Scientist: A tryptophan sits on a helix of this Desulfovibrionaceae lipoprotein, beside a loop's phenylalanine and proline, and a nanobody lies across it.

The target is: MSMRARAGLLVVLCLLMGACGYRWQGFDDPAVGSVIGDGSKTLKIDRVEQSSMFPWVPYYLRSLIRDEVNLRKLARWVDSGDADYTMTVRMPSFQIRSYASDAEDVTLLNAATVQLEIVIADGTTGDVVWRSGVVAYSENYENTRESVAIREVLAQAVYRVLDRMQQQDF

The starting nanobody is: QVQLQESGGGLVQAGGSLRLSCAASGSTSSIFGMGWYRQAPGKEREFVAAIFTDGYTLYADSVKGRFTISRDNAKNTVYLQMNSLKPEDTAVYYCAVYDRSSLRYAYWGQGTQVTVSS

The two are predicted to dock like this:
Amino acid sequence: MSMRARAGLLVVLCLLMGACGYRWQGFDDPAVGSVIGDGSKTLKIDRVEQSSMFPWVPYYLRSLIRDEVNLRKLARWVDSGDADYTMTVRMPSFQIRSYASDAEDVTLLNAATVQLEIVIADGTTGDVVWRSGVVAYSENYENTRESVAIREVLAQAVYRVLDRMQQQDF
Amino acid sequence: QVQLQESGGGLVQAGGSLRLSCAASGSTSSIFGMGWYRQAPGKEREFVAAIFTDGYTLYADSVKGRFTISRDNAKNTVYLQMNSLKPEDTAVYYCAVYDRSSLRYAYWGQGTQVTVSS
Repeated sequence: MSMRARAGLLVVLCLLMGACGYRWQGFDDPAVGSVIGDGSKTLKIDRVEQSSMFPWVPYYLRSLIRDEVNLRKLARWVDSGDADYTMTVRMPSFQIRSYASDAEDVTLLNAATVQLEIVIADGTTGDVVWRSGVVAYSENYENTRESVAIREVLAQAVYRVLDRMQQQDF
Repeated sequence: QVQLQESGGGLVQAGGSLRLSCAASGSTSSIFGMGWYRQAPGKEREFVAAIFTDGYTLYADSVKGRFTISRDNAKNTVYLQMNSLKPEDTAVYYCAVYDRSSLRYAYWGQGTQVTVSS
């Protein structure tokens, strides 16, 4: 009589099949819908605008976005030349601060906070056709996890802005 | 204060290989990542590859599959194995260190020249 055992089994089953269901929820339907159509249109990242002090961050954002767009089949990438749509990635804020210590003045907690937005424009006219709006995401972490935590904060922000591309019913 | 010493550059034929090294010394306890950038004459410095203290690697699209970054944690040394080199890989290659304590700036080396001839 364990609701926890049944919940645990359901979670395991979801994890075993969850990549199909959760990760592929748009792919199980006949058409994958987003603000740029059914996945047949071409997309190019025009630029990554950022205020980050970390020179690797724009390239990590490009990698995350390219991989996630491919996984969700939202568009086909173009590296050079014309594309049906262009994407501008904006990061108005990316901040890291320490704010909790133990009795020996050793930092226990840090926070990484990001603000991220994507803007989609028509590739021919340059007219903005859609904006995600700013997503803010923050995560607390201990010093020993900083490299992982910083990358995870950026990844979560990317997932959330891309989720917004798909939040309209199509 | 981190001092960076790059080595391993030189002249190589297209299709050849080079291995760059960068050793970090000084105040290295707060380093959370190291990487490589390059700058061709008249061009902006561009990202090549990075490796983080947890082993995660990141590559520019133009070098994926040809370049491999690695790190010797015990020595605070990063390596860039460059295979299948092309003339467009010709540049000065700079090592960078990402220092948690500064959070503002990477430390940069003085660079090592890589020249790939046809």

Colleague: That is target W56, numbering each chain sequentially rather than by an antibody scheme. Every structure and binding effect here is computed, not measured.

Scientist: Any binding penalty from swapping the binder's F to L at position 32, L to F at 58 and Y to F at 105?

Colleague: Yes, a large predicted one. Originally, F32 lies against target F54 and W56, L58 meets target Y59 and Y60, and Y105 grazes target M53. The variant has no reliable pose, and no single swap can be blamed.

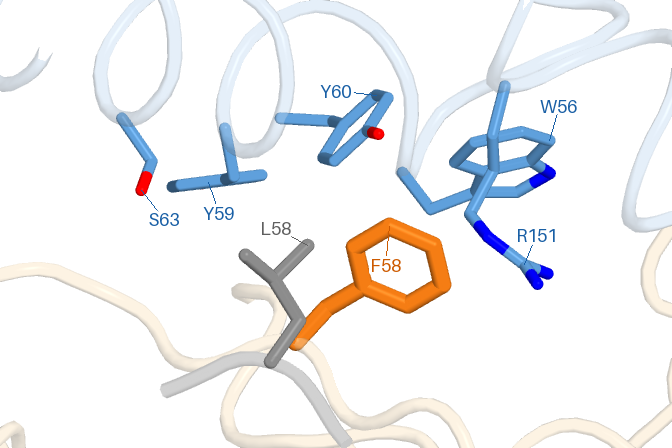
L to F at 58 near target Y59 and Y60, with the old side chain gray, the new orange and target residues blue. Each close-up shows one of several predicted models, with close polar atoms joined by dashes; the discussion ignores those that don't recur across predictions.

Scientist: Does the variant with F to D at 52 and Y to W at 56 retain less affinity than the starting design?

Colleague: Yes, it is predicted to retain less. D52 gives up the ring's contact with target W56, instead touching target S147 and pairing with R151. The new tryptophan keeps target Y60 and R151 and reaches W56, but these additions apparently don't compensate.

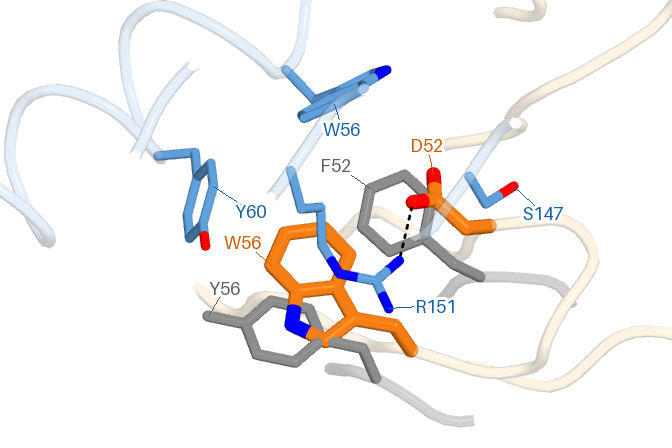
F to D at 52 and Y to W at 56, with target W56, Y60, S147 and R151.

Scientist: Tell me whether F to L at 32 with Y to F at 105 gains or loses affinity.

Colleague: It loses predicted affinity. L32 leaves target F54 and W56 and only brushes E146. F105 settles against target P55, which binder Y98 no longer touches. The loss is milder than when F58 is included, so that swap seems harmful in this combination.

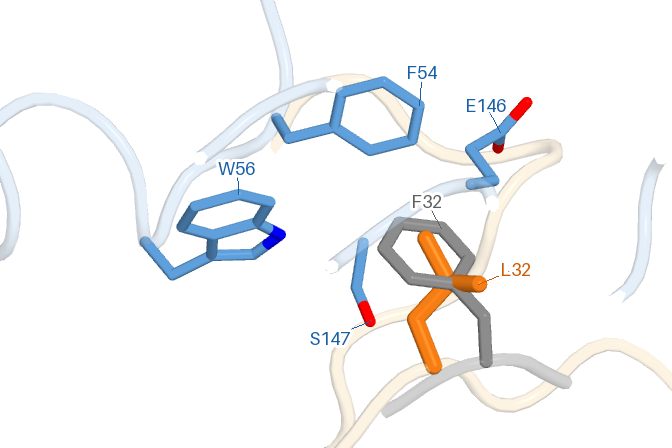
F to L at 32, with target F54, W56, E146 and S147.

Scientist: Any penalty from L to R at 58 alone?

Colleague: Yes, a heavy one in the model, which finds no convincing placement. The leucine rests against target Y59 and Y60, and a charged group probably suits that aromatic patch poorly.

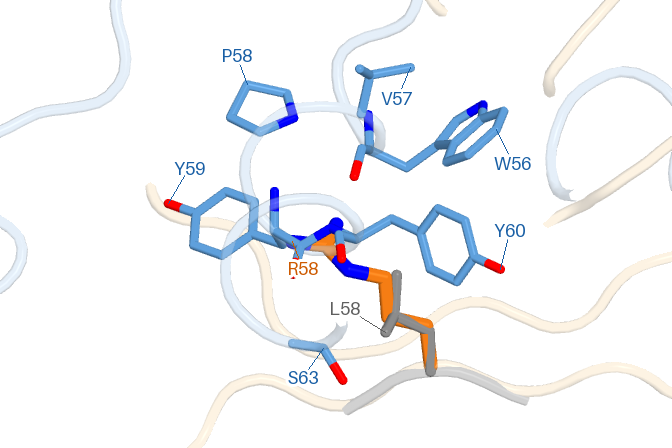
L to R at 58, overlaid on the earlier pose near target Y59 and Y60.

Scientist: Does D to P at 54 with Y to R at 56 retain less affinity?

Colleague: Yes, far less is predicted, and the pose is unresolved. Binder D54 normally forms a salt bridge with target R151, while binder Y56 lies against target Y60 and R151. Removing the acid and adding a positive charge nearby plausibly causes repulsion, and proline may also distort CDR2.

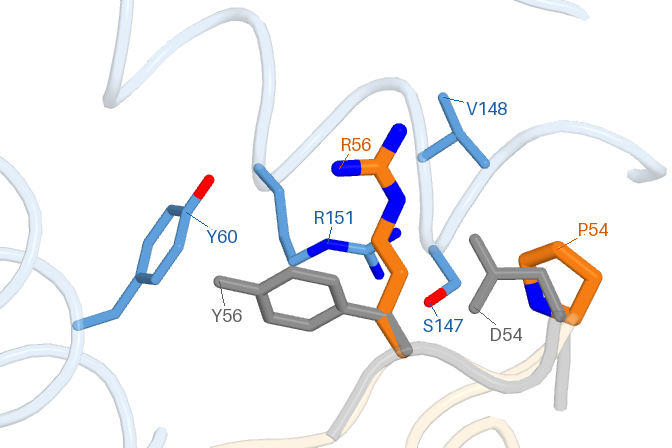
D to P at 54 and Y to R at 56, overlaid on the earlier pose near target Y60, V148 and R151.

Scientist: Does L to W at 58 with R to Y at 100 gain or lose?

Colleague: It loses much of its predicted affinity, with no dependable pose. Tyrosine cannot reproduce R100's salt bridge to target E146, and tryptophan may crowd target Y59 and Y60. Either could be responsible.

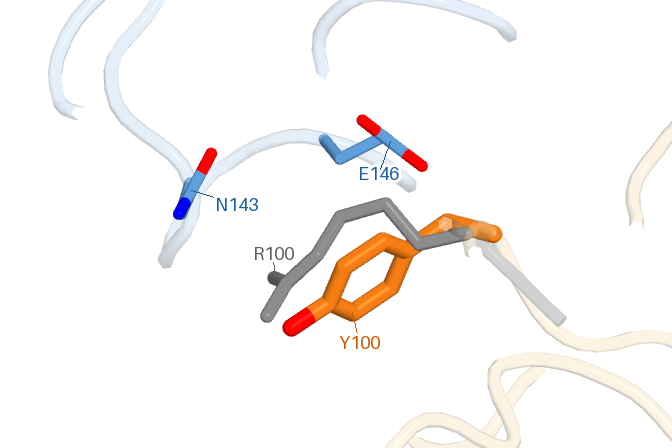
R to Y at 100, with target N143 and E146.

Scientist: Any penalty from F to L at 32, F to I at 52 and Y to S at 56?

Colleague: Yes, a severe computed penalty, and no clear binding position. Three rings that cover target F54, W56, Y60 and R151 disappear together, likely leaving too little contact surface.

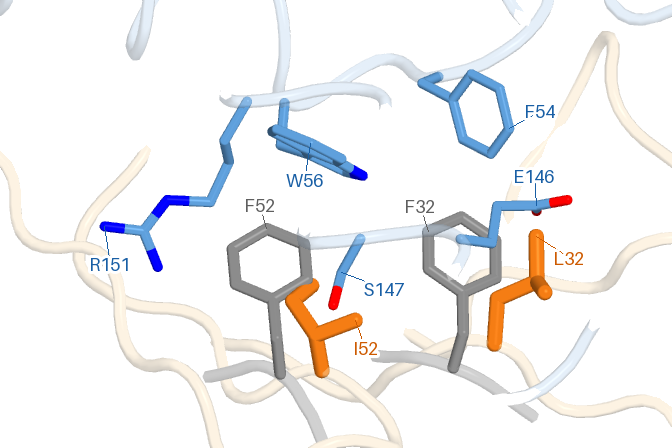
F to L at 32 and F to I at 52, with target F54, W56 and R151.

Scientist: Is less affinity retained with F to L at 52, R to K at 100 and L to I at 103?

Colleague: Yes, less is expected. L52 still meets target W56, and K100 still pairs with target E146, but arginine's hydrogen bond to the target N143 backbone goes. I103 also drops leucine's contact with target F54. A new hydrogen bond from binder D54 to target S147 doesn't appear to make up the difference.

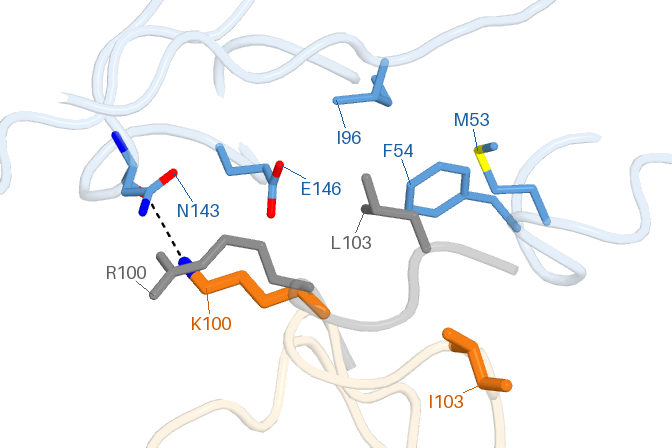
R to K at 100 and L to I at 103, with target F54, N143 and E146.

Scientist: Tell me whether Y to Q at 56 with Y to F at 105 gains or loses.

Colleague: It loses heavily in the prediction and has no trustworthy pose. Glutamine lacks the broad ring that spans target Y60 and R151, though removing the hydroxyl at 105 may contribute too.

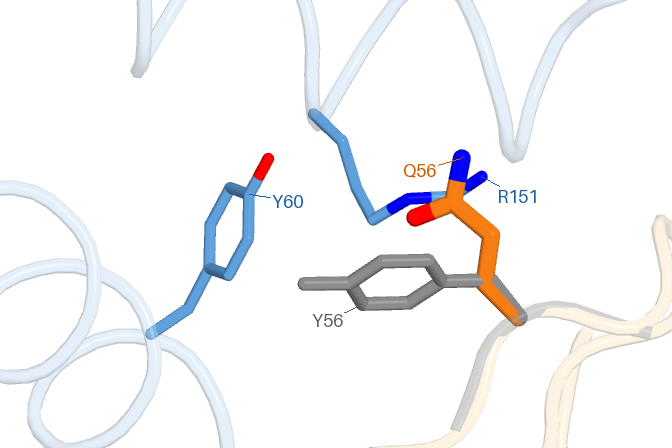
Y to Q at 56, overlaid on the earlier pose near target Y60 and R151.

Scientist: Any penalty from F to L at 32, Y to F at 98 and D to I at 99?

Colleague: None; it's a predicted bonus, and all three carry forward. L32 moves from target F54 and W56 to E146, S147 and I150, its backbone hydrogen bonding to S147. F98 keeps target W56 but leaves P55, and I99 grazes target F54, where aspartate has no lasting contact. Binder R100, Y105 and W108 pick up target I96, F54 and P55, respectively. Two polar groups are gone, which may let CDR3 settle against this greasy loop, but the credit is shared.

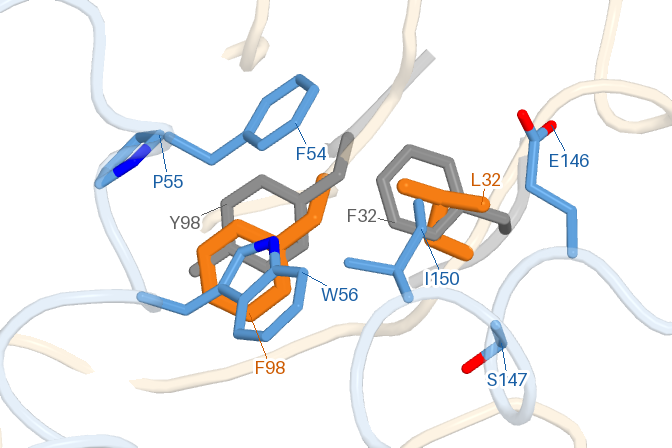
F to L at 32 and Y to F at 98, with target F54, P55, W56, E146, S147 and I150.

Scientist: Does F to D at 52, T to S at 53 and I back to D at 99 retain less affinity than the best design so far?

Colleague: Yes, much less is predicted, with no settled pose. F52 lies against target W56 and R151, while T53 and I99 only skim the target, so losing the ring is a plausible, unproven cause.

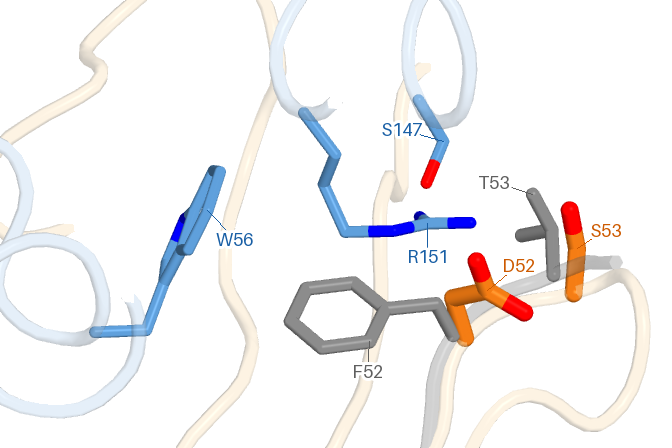
F to D at 52 and T to S at 53, overlaid on the earlier pose near target W56, S147 and R151.

Scientist: Does T to D at 53 alone gain or lose?

Colleague: It gains predicted affinity and joins the best design so far. Threonine hardly reaches target S147, whereas aspartate hydrogen bonds to it, and L32's backbone bond to that serine lapses. The carboxylate is probably the better partner.

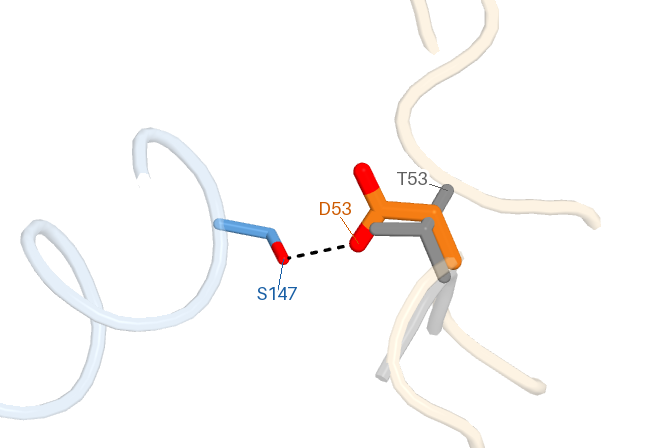
T to D at 53, with target S147.

Scientist: Any penalty from Y to F at 105 alone?

Colleague: Yes, a large one is computed. Both rings sit against target M53 and F54, so the hydroxyl seems to matter for a reason the contacts don't reveal.

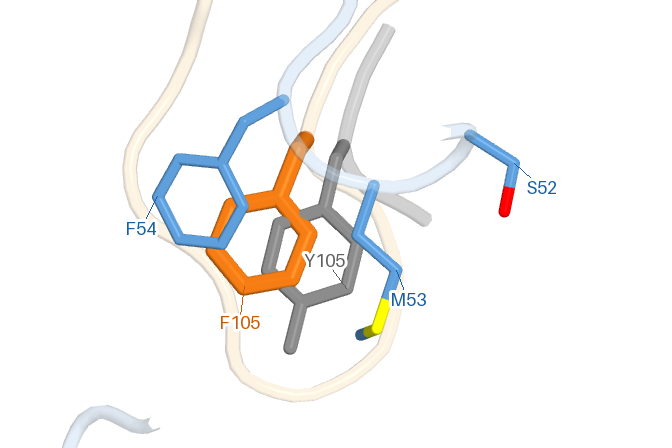
Y to F at 105, with target S52, M53 and F54.

Scientist: Does D to S at 54 retain less affinity?

Colleague: Yes, far less is expected, and the pose becomes uncertain. Aspartate touches target V148 and pairs with R151. Serine is short and neutral, which suggests that salt bridge is an anchor.

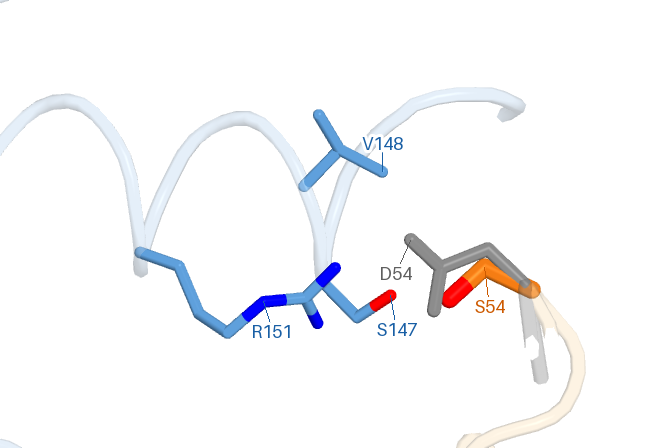
D to S at 54, overlaid on the earlier pose near target S147, V148 and R151.

Scientist: Tell me whether F to L at 98 gains or loses.

Colleague: It loses predicted affinity sharply. In the best design so far, F98 touches both target P55 and W56. Leucine keeps W56 but trades P55 for F54, and binder W108 loses P55 as well. A flat ring likely fits this proline better.

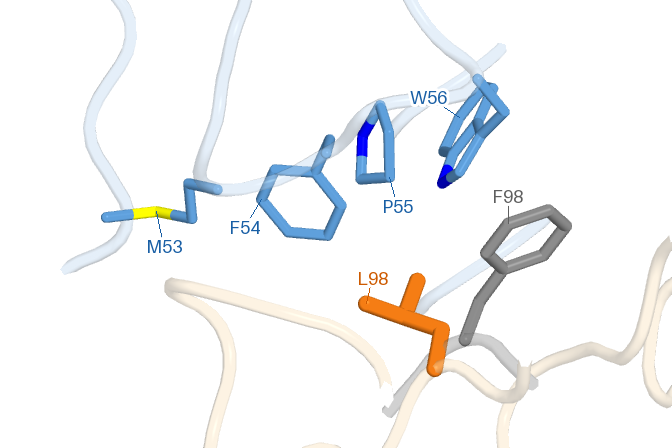
F to L at 98, with target F54, P55 and W56.

Scientist: Any penalty from L to F at 58 with L to K at 103?

Colleague: None; the model gives a bonus, and both swaps stay. F58 keeps target Y59 and Y60, and binder Y37 now reaches Y59. Neither residue at 103 holds a steady contact here. Ring-to-ring packing may help, but F58 isn't isolated, and its earlier showing suggests its value depends on the surrounding sequence.

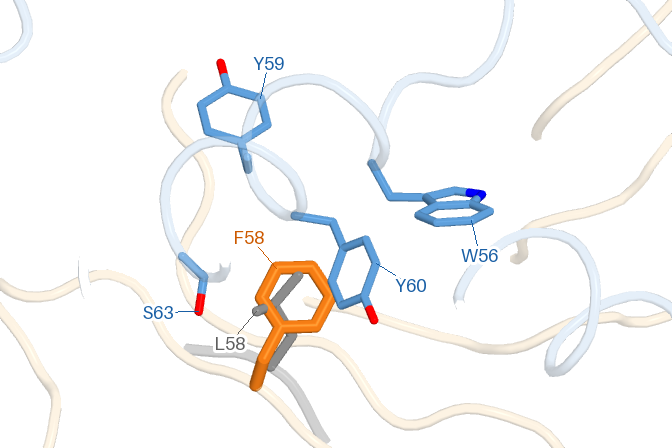
L to F at 58, with target W56, Y59, Y60 and S63.

Scientist: Which design comes out best overall?

Colleague: That one, predicted to bind far better than the start, with a confidently modelled interface. It carries L32, D53, F58, F98, I99 and K103.

Its sequence is: QVQLQESGGGLVQAGGSLRLSCAASGSTSSILGMGWYRQAPGKEREFVAAIFDDGYTFYADSVKGRFTISRDNAKNTVYLQMNSLKPEDTAVYYCAVFIRSSKRYAYWGQGTQVTVSS

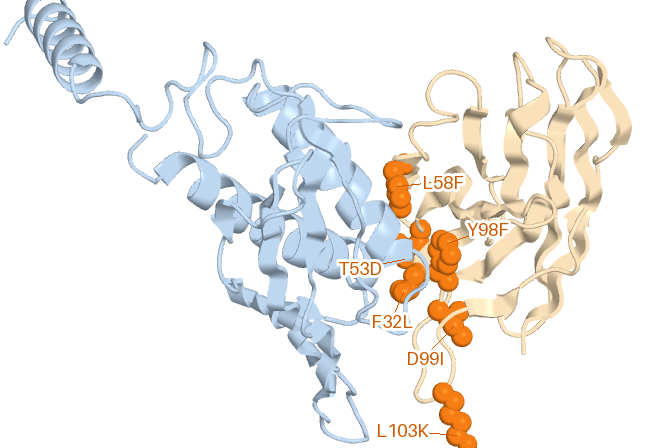
The final complex, target pale blue and binder pale orange, with side chains that differ from the start as orange spheres.

Scientist: What does this target want from a binder?

Colleague: The predictions favor rings over its exposed hydrophobic surface: binder F98 on target P55 and W56, F52 on W56, Y56 on Y60 and R151, and Y105 on M53 and F54. Framework Y37, F47 and W108 add cover on target P55 and Y59. Position 32 can be leucine alongside F98 and I99, and 58 suits leucine or, in the final setting, phenylalanine.

Around that patch, they favor matched polar partners: binder D54 for target R151, D53 for S147 and R100 for E146, with framework D61 and K64 pairing with target R66 and D67.

The clearest things to avoid are arginine at 58, serine at 54, leucine at 98 and phenylalanine at 105, each a large predicted loss alone. Replacing binder F52, Y56 or R100 also fares badly, though only ever in combination with other swaps.